# Side-chain replacements in a nanobody against a bacterial PIN domain protein

The target is a predicted nucleic acid-binding protein from bacteria that contains a PIN domain.

Target sequence: MSGNPGRCFLDTNIWLYAFITGQDPRKTREAKHLLATAREIVLSTQVINEMCVNLLRKAIFTEREIRELIEDLYDAYLVVELDRAIHLKASELRERAQFSFWDSTIVANALLSGAPILYSEDMQDGYVVEGKTTIVNPFK

Starting nanobody: QLQLVESGGGLVQAGGSLRLSCTASGSTYFMGWFRQGPGKEREFVAVIDVDGGDTYYVDSVKGRFTISRDNAKNTLYLQMNSLKSEDTAVYYCAATTPSRRVKYYWGKGTRVTVSS

A model of the two together, with the target as the first chain:
């Protein structure tokens, strides 16, 4: 898990551990490491929305800082959208595997973006989606 | 606008040592060193977590390089020991800020040349 993986998709909780410190220093350290070292990071508009909600609710960012964050994310990373193909793929994934509704859209975004790795704390570590995308818990 | 100024680069024989410094003009979130060798893309070398003092290194430098910082001086260091010709590169200090946590600011770089 260490080193500089190729393309990887980061789920919301990875970002939040990096930005909201003080609760779990080890997970914050691992999340910051991924942000500093990964070569090509992918996230979705859903992840951005979830980040914004959490950062605002916890009063960590002002709306001006949120707008700057959004611009910075789009400039630095590949941002993928929730479109028709994602909706349909997510439904197929829920039918064939035990994903919740919103987890399935994250997995679909990661899969269809071509990312070989989806980093997530809350999904089954080691699960391989359609032989193409492996879900990895970076905190194990 | 965070400003980063590196120093300490130079010519050194293989097996030798150098110490790089980087002074930041303000508060930082991530801080680290990257390098770009001749004809290569910029690559990660080391990062230090300001909050916890935890460090991470690319495998090729583990045991030889030590990253550290002096928070009173807003200065980041890279102690490079047992230098190899493959370490020849321009070394860049990089940092983010608490309000711009994913926007890297870059220094102009300092050149390290390791002769055989």
């Amino acid at each position: 898990m260490s080193g500089n993986p190729g393309r990887c998709f980061l789920d919301t909780n990875i970002w939040l551990y990096a930005f909201i410190t003080g609760q779990d220093p080890r997970k914050t350290r691992e999340a910051k490491h991924l942000l500093a070292t990964a070569r090509e990071i992918v996230l979705s508009t859903q992840v951005i929305n979830e980040m914004c909600v959490n950062l605002l609710r916890k009063a960590i960012f002002t709306e001006r800082e949120i707008r700057e964050l959004i611009e910075d994310l789009y400039d630095a990373y590949l941002v993928v959208e929730l479109d028709r193909a994602i909706h349909l793929k997510a439904s197929e994934l829920r039918e064939r595997a035990q994903f919740s509704f919103w987890d399935s859209t994250i997995v679909a975004n990661a899969l269809l973006s071509g990312a070989p790795i989806l980093y997530s704390e809350d999904m089954q570590d080691g699960y391989v989606v359609e032989g193409k995308t492996t879900i990895v818990n970076p905190f194990k | 606008q965070l400003q980063l100024v590196e120093s300490g680069g130079g010519l050194v024989q293989a097996g030798g040592s150098l110490r790089l410094s980087c002074t930041a003009s303000g508060s930082t979130y991530f801080m680290g060193w990257f390098r770009q060798g001749p004809g290569k893309e910029r690559e990660f070398v080391a990062v230090i977590d300001v909050d916890g003092g935890d460090t991470y290194y690319v495998d090729s430098v583990k045991g030889r390089f030590t990253i550290s910082r002096d928070n009173a001086k807003n200065t980041l260091y890279l102690q490079m020991n047992s230098l190899k010709s493959e370490d020849t590169a321009v070394y860049y200090c990089a940092a983010t800020t608490p309000s711009r946590r994913v926007k890297y600011y870059w220094g102009k770089g300092t050149r390290v040349t390791v002769s055989s």

Every structure and binding outcome here comes from computation, and none has been measured.

## p.Ser99Arg

What happens when Ser99 (numbering each chain sequentially), in the nanobody's third binding loop, CDR3, becomes arginine?

Result: Predicted binding is stronger, and this mutant becomes the template, the design that later replacements build on. Serine only grazes the target's Glu68, whereas arginine reaches it with a salt bridge. That attraction seems to outweigh the like charge of nearby target Arg64.

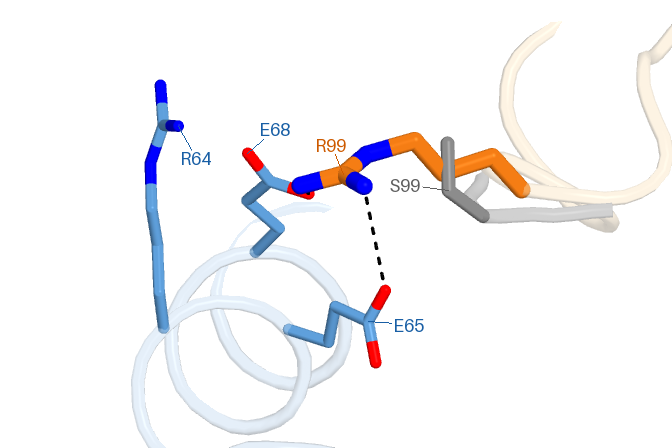
Close-up of p.Ser99Arg, with the old side chain gray, the new one orange, and target Arg64, Glu65 and Glu68 blue. In every panel, a dashed line is a polar contact in that particular model; some don't hold up in repeat predictions, and the text doesn't count them.

## p.Gly52Thr

How does threonine fare in place of Gly52, in CDR2?

Result: The mutant is far superior by the score and becomes the template. Glycine brushes target Arg29, threonine has no lasting contact, and the nanobody's Phe30 and Asp49 lose some packing. The contacts do not explain this gain.

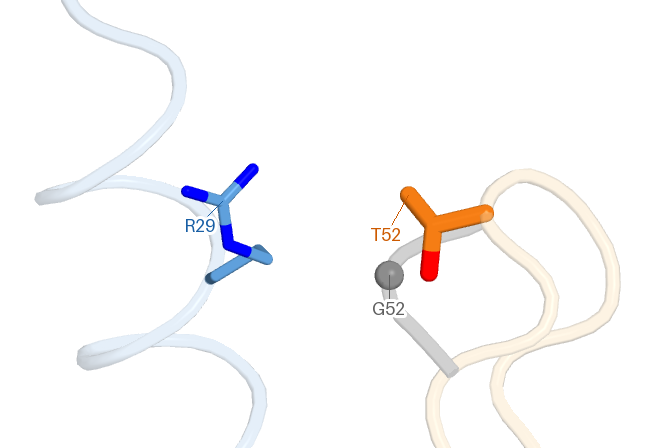
The p.Gly52Thr replacement beside target Arg29.

## p.Val102Ala

What does shortening CDR3's Val102 to alanine do?

Result: Predicted binding is much weaker. Valine nestles against target Phe19, Asp72 and Tyr77, while alanine reaches only Asp72, and the nanobody's Arg100 stops packing there. The branched hydrocarbon probably matters because it covers the two aromatic rings.

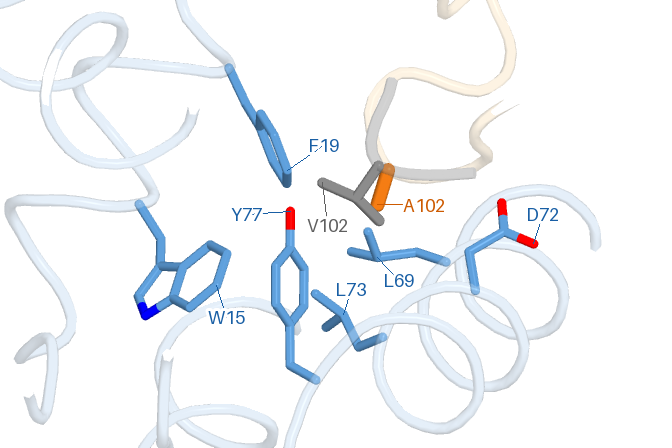
The p.Val102Ala site among target residues including Phe19, Asp72 and Tyr77.

## p.Asp49Lys

What if lysine reverses the charge of Asp49, in CDR2?

Result: This mutant is far inferior by the score. Aspartate forms a salt bridge with target Lys32, so lysine would presumably turn attraction into repulsion. The mutant cannot be placed reliably on the target, leaving its contacts unknown.

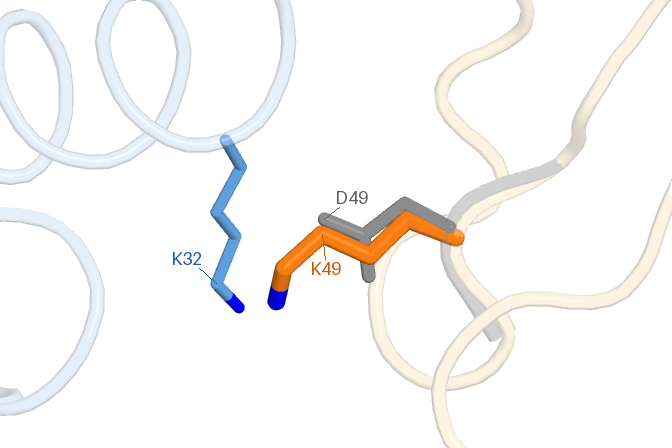
The p.Asp49Lys mutant laid onto the earlier design's pose, with target Lys32.

## p.Tyr29Asp

How does aspartate compare with Tyr29, in CDR1?

Result: Much weaker binding is predicted. Tyrosine hydrogen-bonds to the backbone of target Ala18 and lies against target Lys32. Aspartate trades both for a salt bridge with Lys32, while the nanobody's Arg101 picks up a bond to Ala18 and its Arg100 loses some packing. A new charge pair apparently cannot make up for the tyrosine.

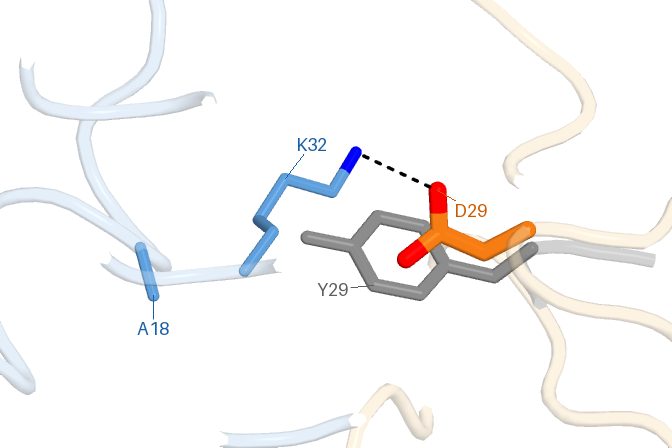
Target Ala18 and Lys32 around p.Tyr29Asp.

## p.Phe30Met

What follows when the next CDR1 residue, Phe30, becomes methionine?

Result: Predicted binding is essentially unchanged, and the template stays. The ring rests on target Lys32 and Ala36, whereas flexible methionine finds no consistent partner. A new hydrogen bond from the nanobody's Tyr29 to Lys32 may offset the loss.

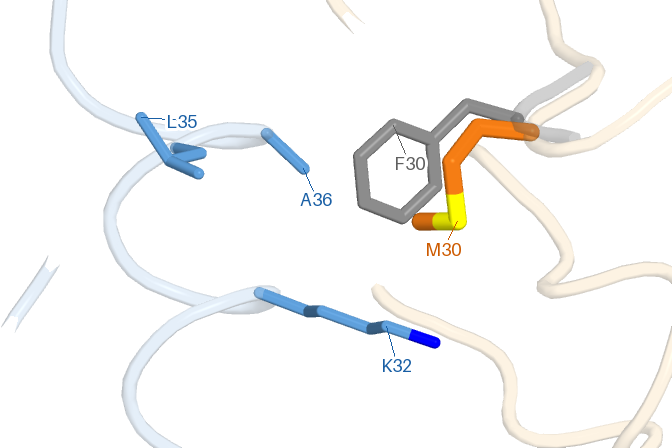
The p.Phe30Met replacement with target Lys32, Leu35 and Ala36.

## p.Phe30Leu

And leucine at the same position?

Result: It is inferior by the score. Leucine also gives up the ring's contacts with target Lys32 and Ala36, this time with no new bond elsewhere. Being hydrophobic seems insufficient to hold this patch of helix.

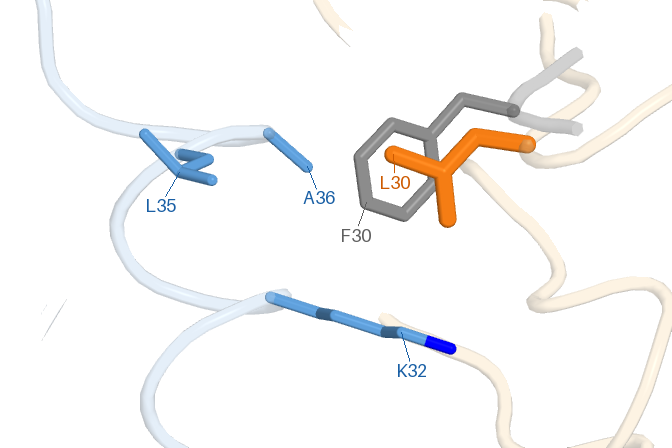
The p.Phe30Leu replacement with target Lys32, Leu35 and Ala36.

## p.Tyr29Phe

What does removing just the hydroxyl of the nanobody's Tyr29 do?

Result: Predicted binding is weaker. Phenylalanine still leans on target Lys32 but cannot hydrogen-bond to the backbone of target Ala18. Some packing shifts elsewhere, but the missing bond is the likeliest cause.

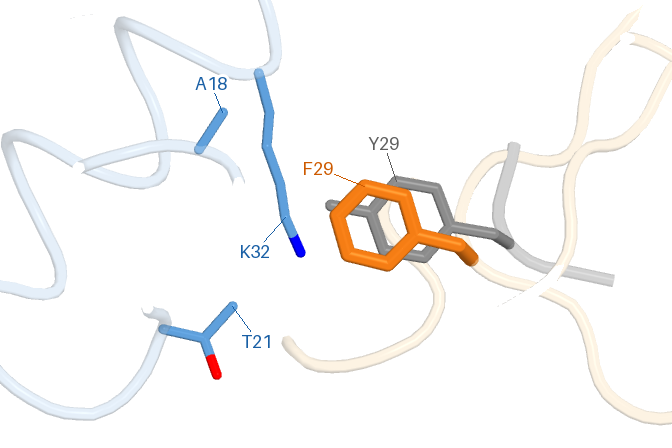
A view of p.Tyr29Phe with target Ala18, Thr21 and Lys32.

## p.Arg99Trp

How does tryptophan do in place of CDR3's Arg99?

Result: By the score, the mutant is inferior to the template. The charge near target Arg64 disappears, but so does the salt bridge to target Glu68, and tryptophan makes no persistent contact. Bulk alone appears not to replace arginine.

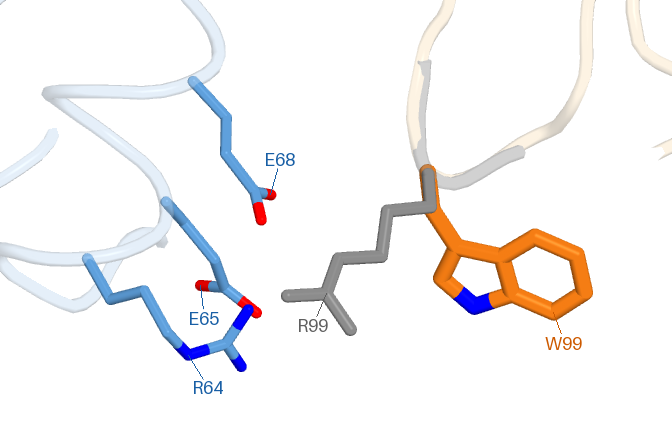
Target Arg64, Glu65 and Glu68 around p.Arg99Trp.

## p.Tyr29Gln

What if the nanobody's Tyr29 becomes glutamine, which is polar but has no ring?

Result: Weaker binding is predicted. Glutamine holds neither target Ala18 nor Lys32, and the nanobody's Asp54 no longer packs against target Arg29. Tyrosine's rigid ring may be what delivers a hydrogen-bonding group to the backbone.

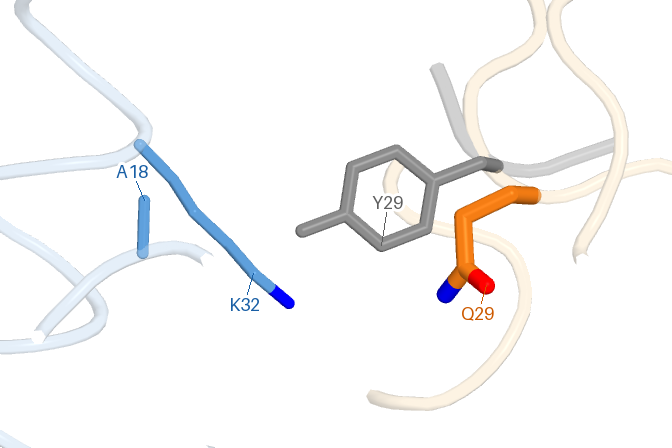
The p.Tyr29Gln site with target Ala18 and Lys32.

## p.Val102Lys

What comes of putting lysine at CDR3's Val102?

Result: The mutant is far inferior by the score. No dependable complex emerges, so any explanation is tentative. Valine sits against target Phe19, Asp72 and Tyr77, and burying a charge beside those rings probably costs more than the aspartate could repay.

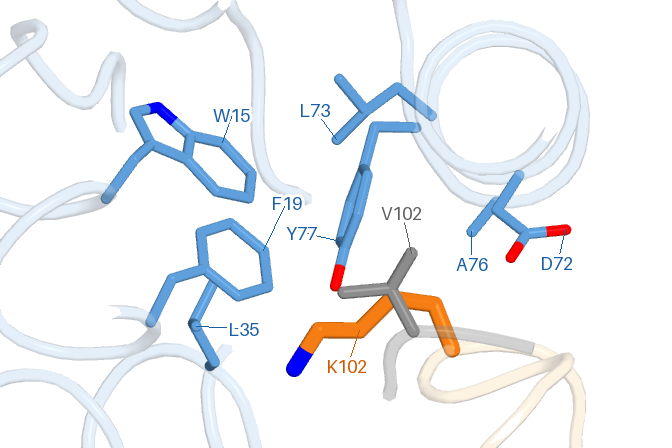
The p.Val102Lys site among target residues including Trp15, Phe19, Asp72 and Tyr77.

## p.Tyr29Lys

How about lysine instead of CDR1's Tyr29?

Result: Predicted binding is much weaker, and the nanobody's placement becomes uncertain. Lysine removes the ring and hydroxyl that engage target Lys32 and Ala18, and it would plausibly repel Lys32 as well.

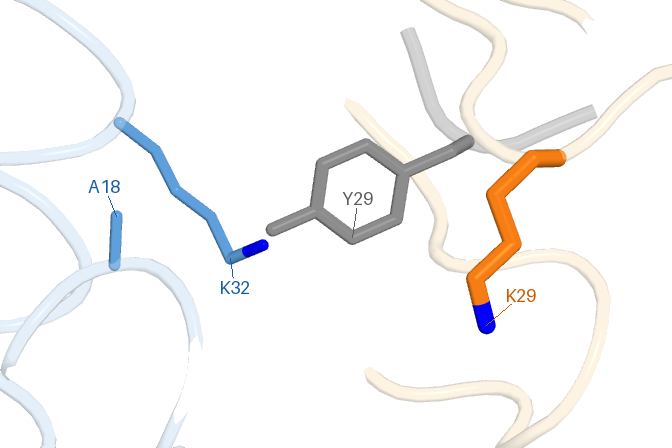
The p.Tyr29Lys site with target Ala18 and Lys32.

## p.Val47Thr

What happens when Val47, at the edge of CDR2, becomes the similarly shaped threonine?

Result: It proves far inferior by the score. Valine only skims target Ala36, and threonine has no stable contact. The nanobody's Phe30 comes off target Lys32, while its Val102 gains target Leu73. A polar group here might disturb the nanobody's own packing, but the contacts hardly account for so large a drop.

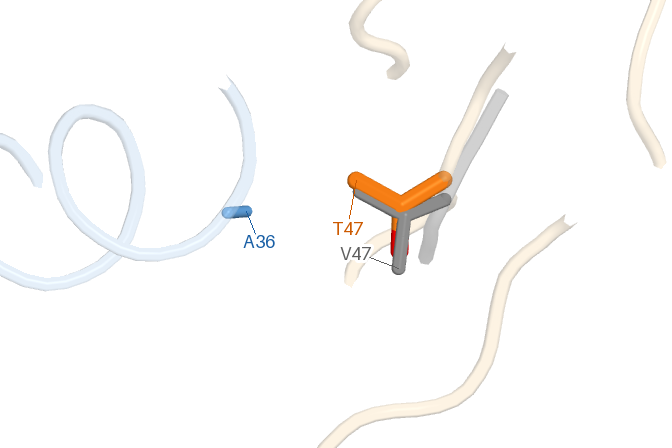
The p.Val47Thr replacement beside target Ala36.

## p.Arg100Asn

How does asparagine compare with Arg100, in CDR3?

Result: Binding is predicted to be much weaker. Arginine lies along target Glu68 and Asp72 and forms a salt bridge with the latter. Short, neutral asparagine probably suits this acidic helix less well, though its complex is too uncertain to inspect.

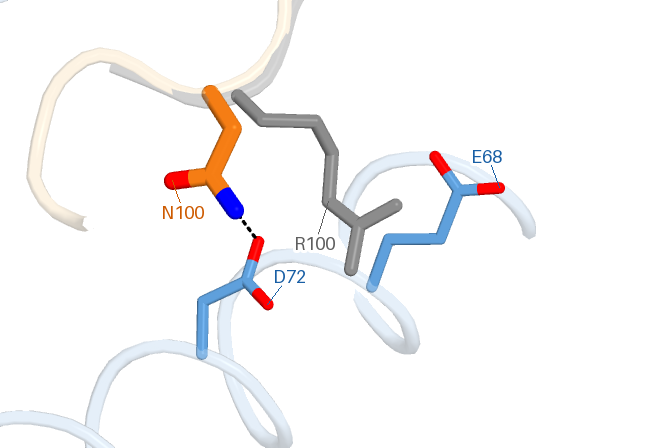
Target Glu68 and Asp72 around p.Arg100Asn.

## p.Arg101Pro

What does proline do in place of CDR3's Arg101?

Result: The mutant is superior by the score and becomes the template. Arginine hydrogen-bonds to the backbone of target Phe19, whereas proline packs against that residue and may also stiffen the loop.

The wider interface shifts too. The nanobody's Phe30, Asp49 and Thr52 gain packing against target Leu35, Lys32 and Arg29, respectively. Its Phe44 and Asp54 lose packing, and its Arg99 moves clear of target Arg64, so the benefit may be spread out.

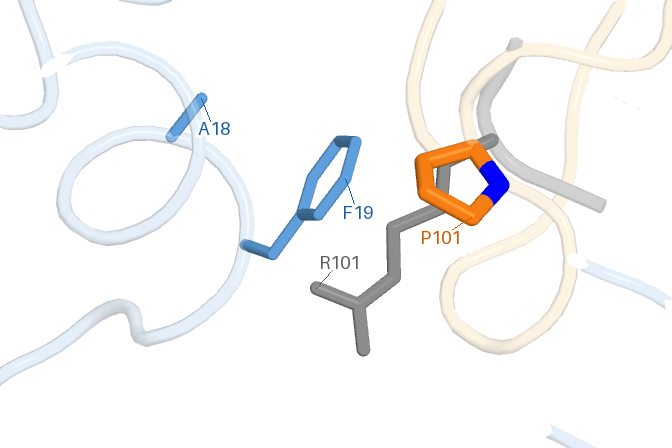
A view of p.Arg101Pro with target Ala18 and Phe19.

## p.Arg100Asn beside Pro101

How does asparagine at nanobody position 100 fare with proline next door?

Result: Predicted binding is weaker than the new template's. Arginine's packing against target Glu68 and salt bridge to target Asp72 give way to a hydrogen bond with Asp72. The penalty is smaller than before, but a neutral partner still seems a poor substitute for a charged one.

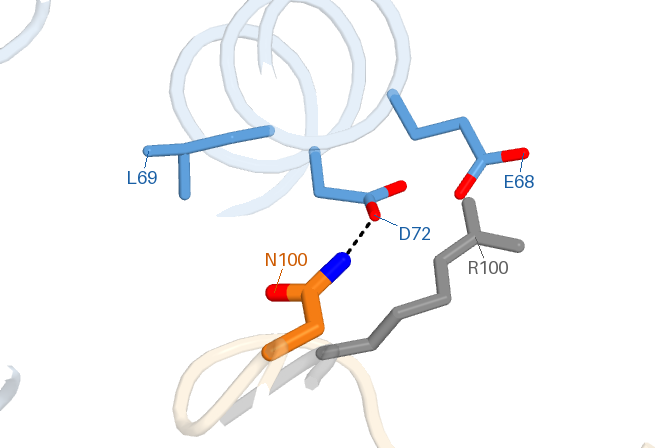
The p.Arg100Asn replacement with target Glu68, Leu69 and Asp72.

## p.Arg99Ser

What if the nanobody's Arg99 returns to serine?

Result: The reversion is inferior by the score. In this template, arginine has different target partners: a hydrogen bond to the Ile60 backbone, packing against Phe61 and a salt bridge with Glu65. Serine scarcely reaches the last two, which suggests that length and charge remain useful.

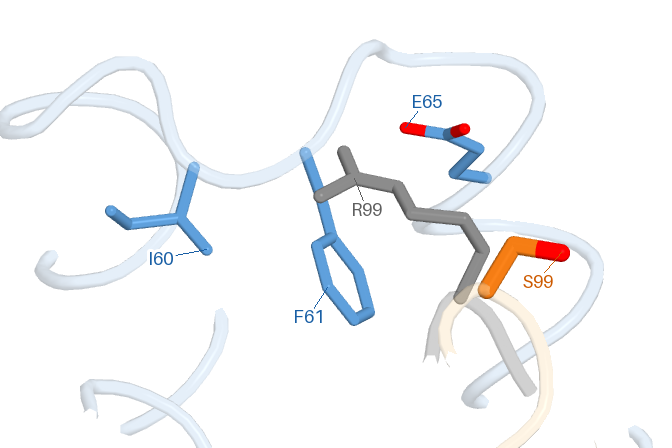
Target Ile60, Phe61 and Glu65 around p.Arg99Ser.

## p.Asp49Gln

What does neutral glutamine do in place of CDR2's Asp49?

Result: Predicted binding is far weaker. Glutamine keeps the packing against target Lys32 but loses the salt bridge. The nanobody's Asp54 also loses its bridge to target Arg29, and its Arg99 leaves target Ile60 and Phe61 while gaining a bridge to Glu68. Together with p.Asp49Lys, this points to a need for negative charge here.

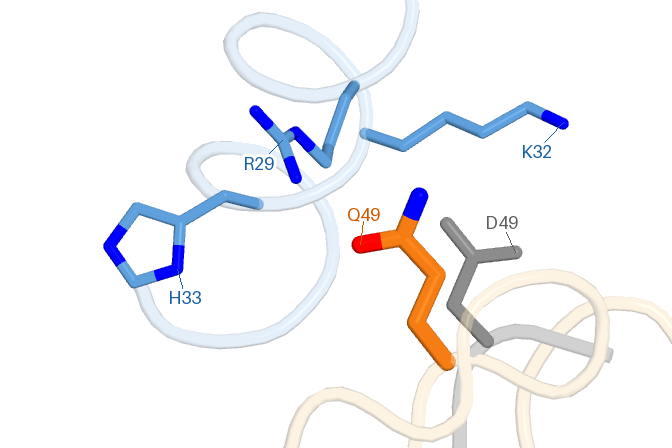
The p.Asp49Gln site with target Arg29, Lys32 and His33.

## The final design: p.Gly52Thr, p.Ser99Arg and p.Arg101Pro

The best design carries these three replacements. It is far superior to the starting nanobody by the score, and its interface is predicted with confidence.

Final nanobody: QLQLVESGGGLVQAGGSLRLSCTASGSTYFMGWFRQGPGKEREFVAVIDVDTGDTYYVDSVKGRFTISRDNAKNTLYLQMNSLKSEDTAVYYCAATTPRRPVKYYWGKGTRVTVSS

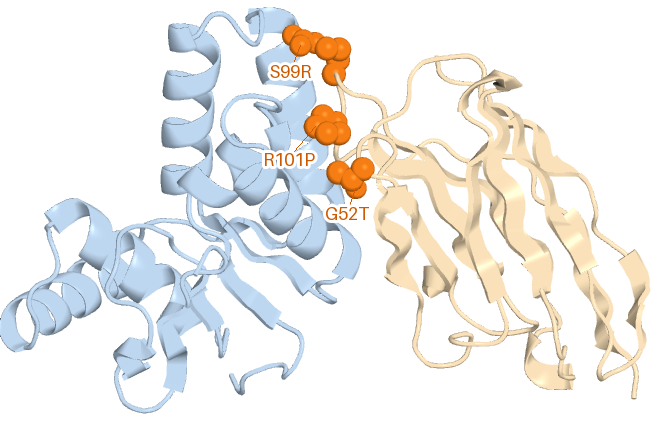
The whole final complex, with the target pale blue, the nanobody pale orange, and the side chains from p.Gly52Thr, p.Ser99Arg and p.Arg101Pro as orange spheres.

## What this target wants from a binder

The predictions favor matching two oppositely charged patches. The target's basic Arg29 and Lys32 pair with the nanobody's Asp49, Asp51 and Asp54, although only Asp49 is tested directly. The target's acidic Glu65, Glu68 and Asp72 suit long, positive arginines at nanobody positions 99 and 100.

They also favor close packing. Nanobody position 29 does best with tyrosine, whose ring meets target Lys32 and whose hydroxyl reaches the Ala18 backbone. The nanobody's Phe30 covers target Lys32, Leu35 and Ala36, though methionine is tolerated. Its Pro101 and Val102 supply compact hydrophobic surfaces for target Phe19, with valine also reaching Tyr77. Its Thr52 and Val47 are preferred for reasons the contacts leave unclear.

By these predictions, the nanobody changes to avoid are neutralizing or reversing Asp49, shrinking or charging Val102, giving up Tyr29, Arg99 or Arg100, and placing leucine at 30 or threonine at 47.